Researcher: The target is a DUF177 domain-containing protein from Helicobacter.

Target sequence: MQFEMRKIAFNAPKAFSLEHEGVVLEGEVVRVGAKLFRLEACLKGELMLICDTSGKEFKKSLDESLVLHISDGLWDTQSQSLDFDNLDVIESFNGFIDLSEILRSEVESIKLDYHYAD

Starting binder sequence: NSAILRSIFRKLVRNILYFLGQVKKMSSEEQQIELNKLEKQLDALIDLLEKSEDDFSKRIKILKKMKKRVQEVKKKQ

Predicted complex (target, then binder):
């Protein structure tokens, strides 16, 4: 699922809902600048994880908010990367907001962190 | 603070994974700028985690692996 950036207008949010591996991303995207978009969504569902203590599989319930910005191309604050404040800006280089890739990359990032059953 | 470092880890890993899915669709100049940025962020976070009193060994291993992936993409230019 992808949204073409040129078709997203100011004050006209475009709604979406998609699923990956039992996790649903549901929300809206709206244009907030010439080269900038805001995504506000919920991340809900169940994800199969590995317990870092036992090594066993378990299900973890997810119920999180996700607020991101997406830039059309490079975002010009990269020279200040050490403050990490720009991590909530995702750069896209093909004229699309790839919602499937946003969800997939978020889920994979969660899987790579530490998790404990119980 | 451990909670802040975990948040930075999750966001940076997500951003790198999203970028790697686009690398074929980028100009050489855009790739170089973005790859240099990501490598600096990886080095900074690895350094912060290595200096922490908490055990971040799994996260450091993952970040070093991602740095290797970023460096491999740089070699293809």
């Amino acid at each position: 699922m992808q949204f073409e950036m040129r078709k997203i207008a100011f004050n006209a949010p475009k709604a979406f809902s998609l699923e990956h591996e039992g996790v649903v991303l549901e929300g809206e995207v709206v244009r907030v600048g010439a080269k900038l978009f805001r995504l506000e969504a919920c991340l809900k569902g169940e994800l199969m994880l590995i317990c870092d203590t036992s090594g066993k599989e378990f299900k973890k319930s997810l119920d999180e908010s996700l607020v991101l910005h997406i830039s059309d191309g490079l975002w010009d604050t990269q020279s200040q990367s050490l403050d990490f404040d720009n991590l909530d800006v995702i750069e896209s280089f093909n004229g699309f907001i790839d919602l499937s890739e946003i969800l997939r990359s978020e889920v994979e990032s969660i899987k790579l962190d530490y998790h404990y059953a119980d | 603070n451990s909670a802040i470092l975990r948040s930075i880890f999750r966001k940076l890993v997500r951003n790198i994974l999203y970028f790697l899915g686009q690398v074929k669709k980028m100009s050489s100049e855009e790739q170089q700028i973005e790859l240099n940025k990501l490598e600096k962020q990886l080095d900074a976070l690895i350094d912060l985690l290595e200096k922490s009193e908490d055990d971040f060994s799994k996260r450091i291993k993952i970040l070093k692996k991602m740095k290797k992936r970023v460096q491999e993409v740089k070699k293809k230019q």

Structures and changes in binding are all computed here, not measured.

Do Ile8 to Tyr and Arg14 to Ile, in the binder's first helix, disrupt association with the target?

Modeller: Yes, predicted association weakens, so the starting design remains the parent. Tyr8 lies against the target's Phe84 and Leu87, as Ile8 does. Ile14 still meets the target's helix, but loses arginine's salt bridge to Glu106 and hydrogen bond to the Leu87 backbone. That is the likelier cause, though the mutations come together.

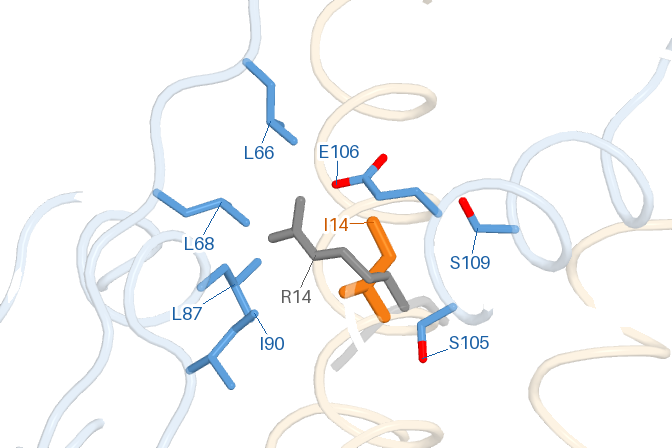
Arg14 to Ile near the target's Leu87 and Glu106, with the old side chain gray, the new one orange and target residues blue. In every panel, a dashed line is a polar contact in that particular model; the discussion ignores those that don't recur across predictions.

Researcher: Imagine the parent with Arg14 to Glu and Glu34 to Asn. How does affinity compare?

Modeller: Predicted affinity is far lower. The binder sits differently, with Glu14 making no lasting contact and Asn34, in the second helix, meeting the target's Leu82. An acid in arginine's place would plausibly repel the target's Glu106.

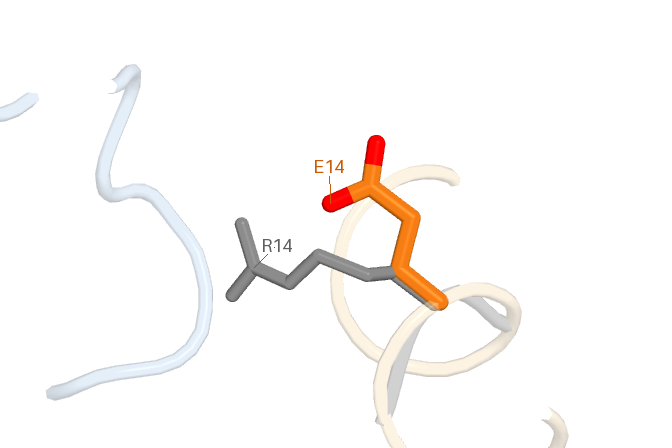
Arg14 to Glu, with the old binder laid onto the new pose and no target residue close enough to draw.

Researcher: Are Arg6 to Lys and Ile62 to Val bad news for binding?

Modeller: Neither good nor bad, by prediction. Arg6 only grazes the target's Asp113, so Lys6 gives up little. In the third helix, the smaller Val62 still reaches the target's Leu112. The parent stays.

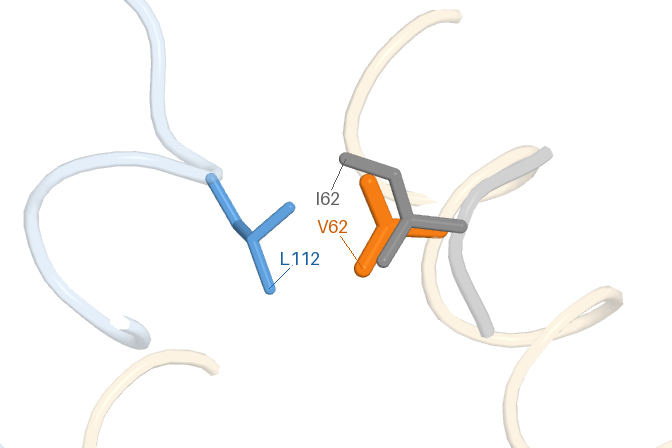
Ile62 to Val beside the target's Leu112.

Researcher: Give a verdict on Arg14 to Glu with Ile62 to Val: tighter, looser or the same?

Modeller: Much looser in the prediction, with no reliable placement from which to read contacts. Val62 is tolerated in the previous step, while both variants carrying Glu14 fare very poorly, which points to the charge reversal.

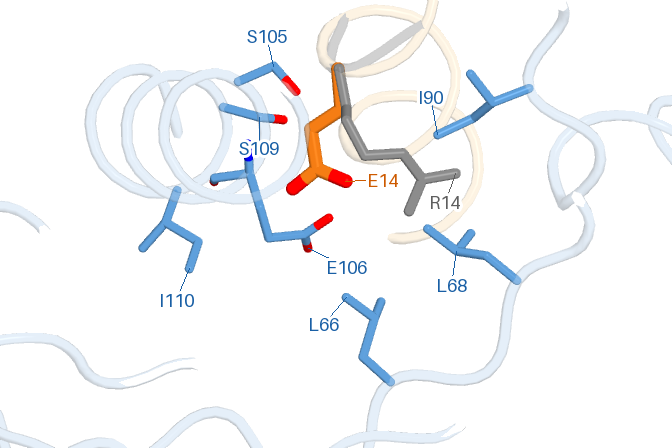
Arg14 to Glu, laid onto the earlier design's pose, near the target's Ser105 and Glu106.

Researcher: What's the likely effect of Tyr18 to Phe and Glu34 to Met?

Modeller: A predicted gain, and this becomes the parent. Phe18 gives up tyrosine's hydrogen bond to the target's Asp98 backbone, but stays against Ile90, Glu101 and Ile102, and its own backbone bonds to Ser105. Met34 removes a negative charge near the target's Glu91 and rests against Leu74, Glu91 and Phe93. Both suit partly oily surfaces, but this step cannot divide the credit.

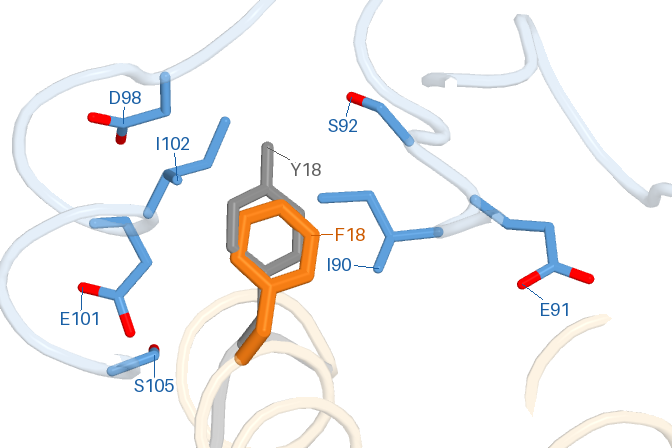
Tyr18 to Phe among the target's Ile90, Asp98, Glu101 and Ile102.

Researcher: My colleague thinks Ile33 to Ala with Arg59 to His binds more poorly than the parent. Is that true?

Modeller: No, predicted binding is comparable, and neither is kept. Ala33 still touches the target's Leu74. His59 replaces a salt bridge to the target's Asp113 with a hydrogen bond, while the binder's Arg6 forms its own bridge to Asp113, perhaps compensating.

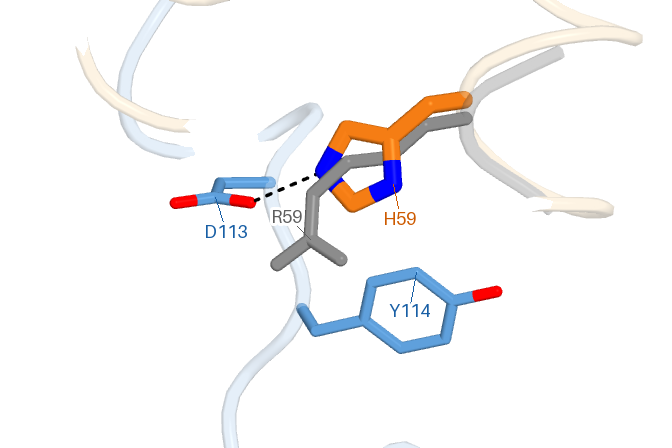
Arg59 to His beside the target's Asp113 and Tyr114.

Researcher: Do Glu30 to Trp and Lys58 to His disrupt association?

Modeller: No, modelled association is essentially unaffected. Trp30 keeps the contact with the target's Phe93 and adds Leu74. His58 stays against the target's Tyr114 and hydrogen-bonds to the Leu112 backbone. These additions bring no evident benefit, so the parent stands.

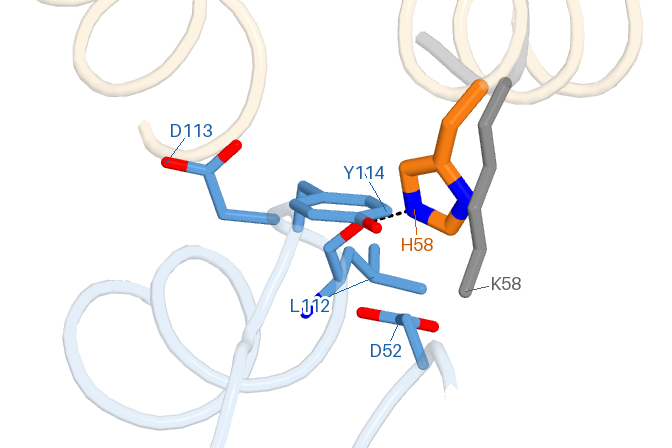
Lys58 to His near the target's Leu112, Asp113 and Tyr114.

Researcher: Suppose the only differences are Ser2 to Ala and Lys40 to Ser. How does affinity compare?

Modeller: Expected affinity is roughly unchanged, and neither is adopted. Position 2 has no lasting target contact either way. Lys40 merely brushes the target's Ser79, Gln80 and Leu82, so shortening it probably sacrifices little.

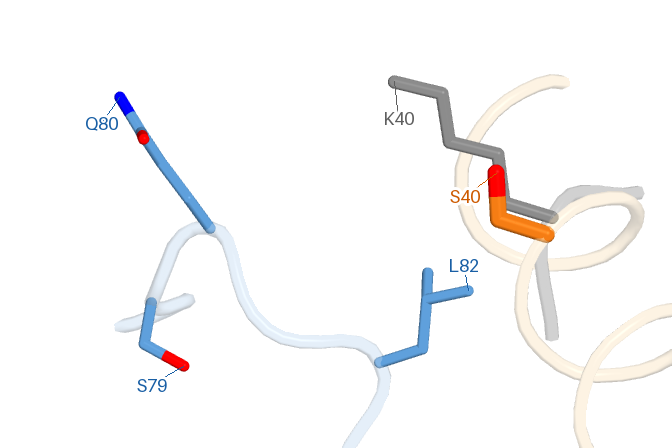
Lys40 to Ser near the target's Ser79, Gln80 and Leu82.

Researcher: Are Leu12 to Glu and Lys37 to Glu bad news?

Modeller: Yes, predicted binding falls sharply. Leu12's hydrophobic contact with the target's Leu87 disappears, as does Lys37's salt bridge to the target's Glu91. The binder's Ile8 and Lys11 also leave Leu87, and Lys11 loses its bridge to Asp88. Acids seem ill suited to this oily, acidic stretch, though either mutation could dominate.

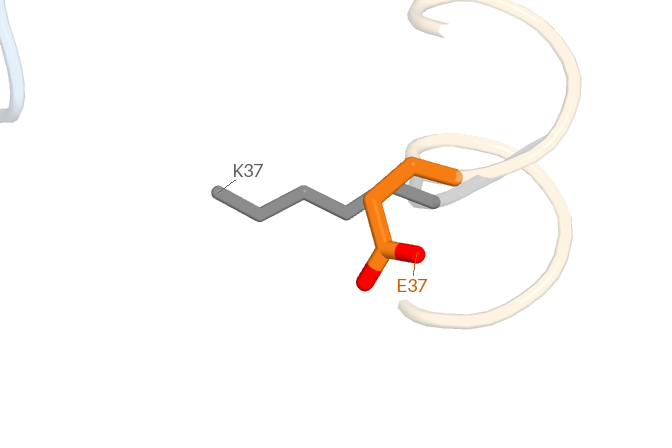
Lys37 to Glu, with the old binder laid onto the new pose and no target residue near enough to show.

Researcher: Phe18 to Met with Ile62 to Val: tighter, looser or the same?

Modeller: Tighter, as modelled, and both pass into the new parent. Met18 nestles against the target's Ile90, Glu101, Ile102 and Ser105, and the binder's Arg14 now reaches Ile90 too. Val62 sits against the target's Leu112, which Ile62 only skims in the outgoing parent, and the binder's Phe9 joins it. A flexible chain at 18 may fit better than a ring, but neither mutation is isolated.

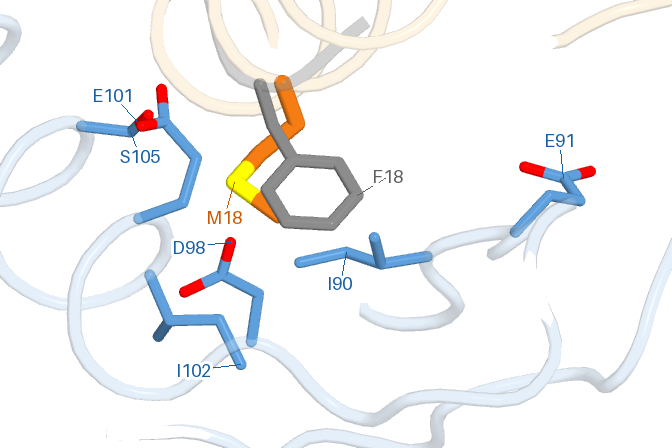
Phe18 to Met among the target's Ile90, Glu101, Ile102 and Ser105.

Researcher: What should we expect from Met18 to Leu and Gln41 to His?

Modeller: Likely no real change in predicted binding, so the parent stays. Leu18 covers the same target residues as methionine, suggesting that either aliphatic chain serves. His41 trades a hydrogen bond to the target's Asp83 backbone for contact with Phe84 and Leu87.

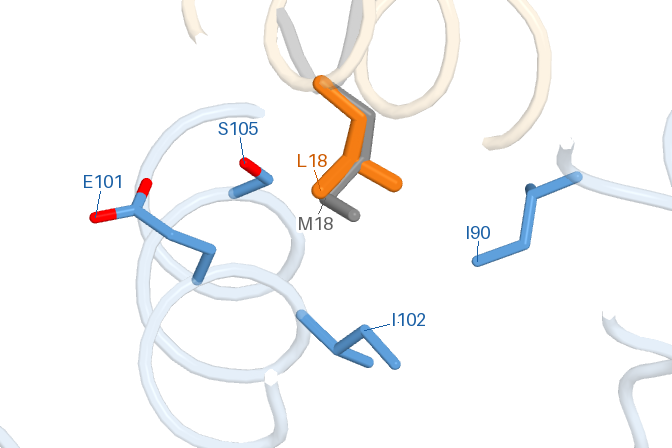
Met18 to Leu against the target's Ile90, Glu101, Ile102 and Ser105.

Researcher: Is my colleague right that Ala44 to Tyr with Arg59 to Val binds more poorly?

Modeller: No, computed binding is similar, and neither is retained. Tyr44 finds room along the target's Asp83 and Phe84 and extends to Leu82. Val59 loses the bridge to the target's Asp113 and leans on Tyr114. Again the binder's Arg6 pairs with Asp113, which may cushion the loss.

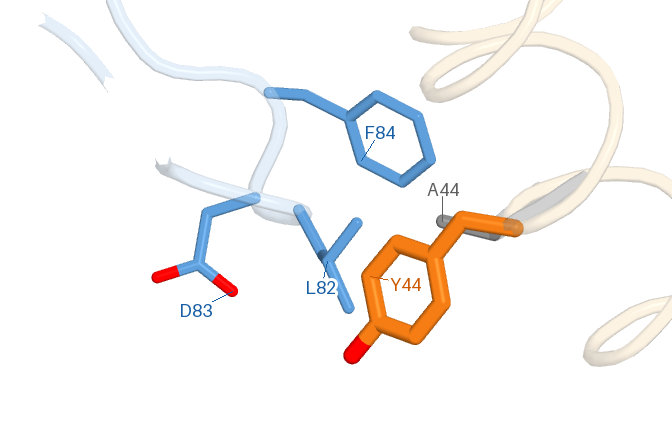
Ala44 to Tyr beside the target's Leu82, Asp83 and Phe84.

Researcher: Do Lys25 to His and Met34 to Glu disrupt association?

Modeller: No, predicted association holds about level, and the parent is unchanged. His25 keeps the target's Asn94 and adds Phe93. Glu34 still touches the target's Leu74, but loses Phe93 and brings back the like charge near Glu91. Either His25 offsets that, or Met34 matters less than its contacts suggest.

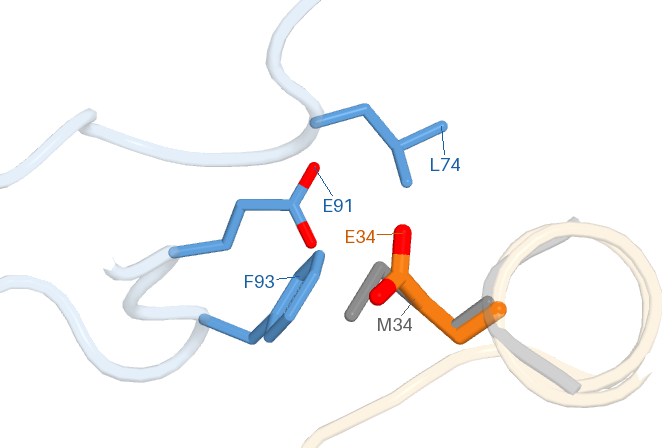
Met34 to Glu near the target's Leu74, Glu91 and Phe93.

Researcher: Picture the parent with Ile8 to Phe and Leu17 to Ile. Where does affinity land?

Modeller: At about the same predicted level, so neither is taken up. Phe8 preserves contact with the target's Phe84 and Leu87, and Ile17 with Ser105 and Glu108. Both remain hydrophobic, which may be enough. Tolerance of a ring at 8 also supports blaming Ile14 in the first step.

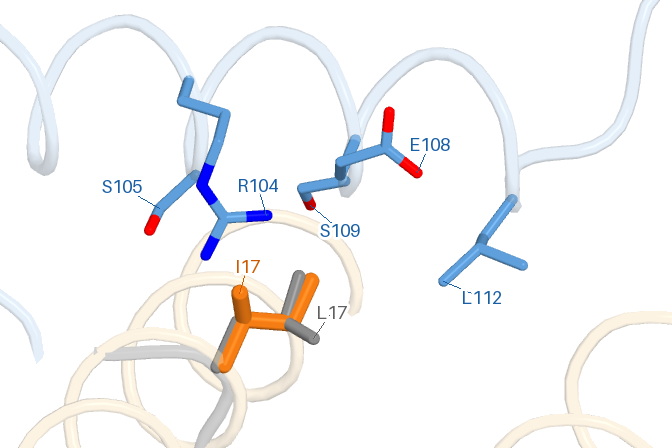
Leu17 to Ile beside the target's Ser105 and Glu108.

Researcher: Are Val13 to Asn and Arg59 to Tyr bad news?

Modeller: No, they are predicted to be neutral, and the parent remains. Asn13 touches the target's Leu112 where Val13 touches Ser109. Tyr59 hydrogen-bonds to the target's Asp113 and lies against Tyr114. With histidine and valine also tolerated, position 59 seems not to need a charge.

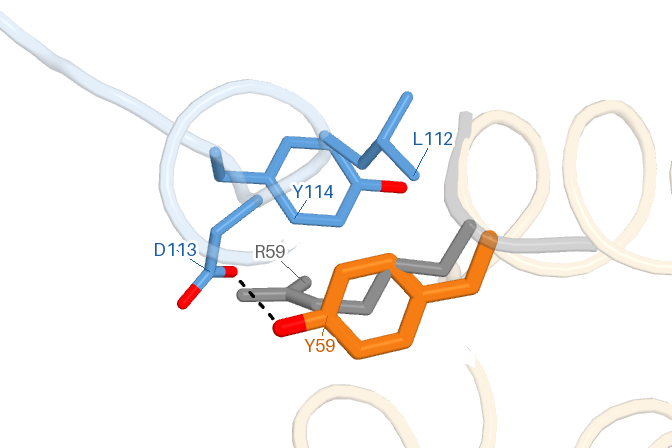
Arg59 to Tyr near the target's Asp113 and Tyr114.

Researcher: And your verdict on Asn15 to Ala with Leu17 to Asn?

Modeller: Far looser, by prediction. Ala15 cannot make asparagine's hydrogen bond to the target's Leu87 backbone, and polar Asn17 only skims the target helix that leucine rests on. The binder's Arg14 also fits less closely against Ile90 and Glu106. The first helix apparently loses support on both sides, though each mutation's share is unknown.

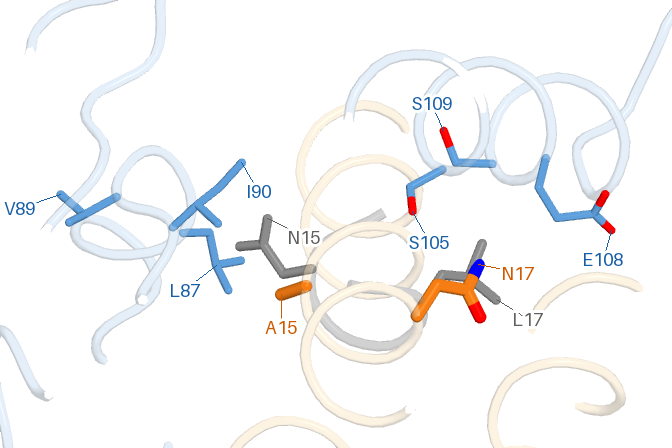
Leu17 to Asn and Asn15 to Ala near the target's Leu87, Ser105 and Glu108.

Researcher: Which design is best overall, and what does this target want?

Modeller: The parent from the tenth step, which carries Tyr18 to Met, Glu34 to Met and Ile62 to Val and is predicted to bind better than the start.

Final sequence: NSAILRSIFRKLVRNILMFLGQVKKMSSEEQQIMLNKLEKQLDALIDLLEKSEDDFSKRIKVLKKMKKRVQEVKKKQ

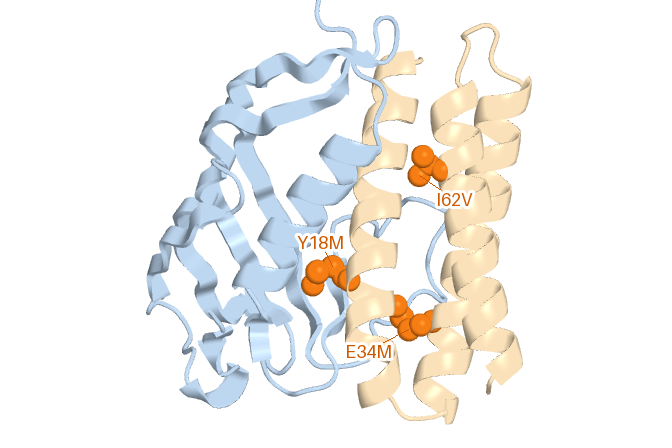
The whole final complex, with the target pale blue, the binder pale orange and side chains that differ from the start as orange spheres.

The predictions favor an interface built on the binder's first helix. Arg14 has the strongest support, pairing with the target's Glu106 and bonding to the Leu87 backbone. Beside it, they favor Asn15 for that same backbone, hydrophobic residues at 8, 12 and 17, and methionine or leucine at 18 against the target's Ile90 and Ile102.

The binder's Arg10, Lys11 and Lys37 complement the target's Glu64 and Glu106, Asp88, and Glu91 respectively, although 10 and 11 are never varied. The binder's Met34 and Val62 supply nonpolar contact without being shown to be essential, and positions 30, 33, 44, 58 and 59 accept quite different side chains.

The predictions argue against replacing Arg14, above all with an acid, against acids at 12 and 37 together, and against removing Asn15's hydrogen bond while making 17 polar.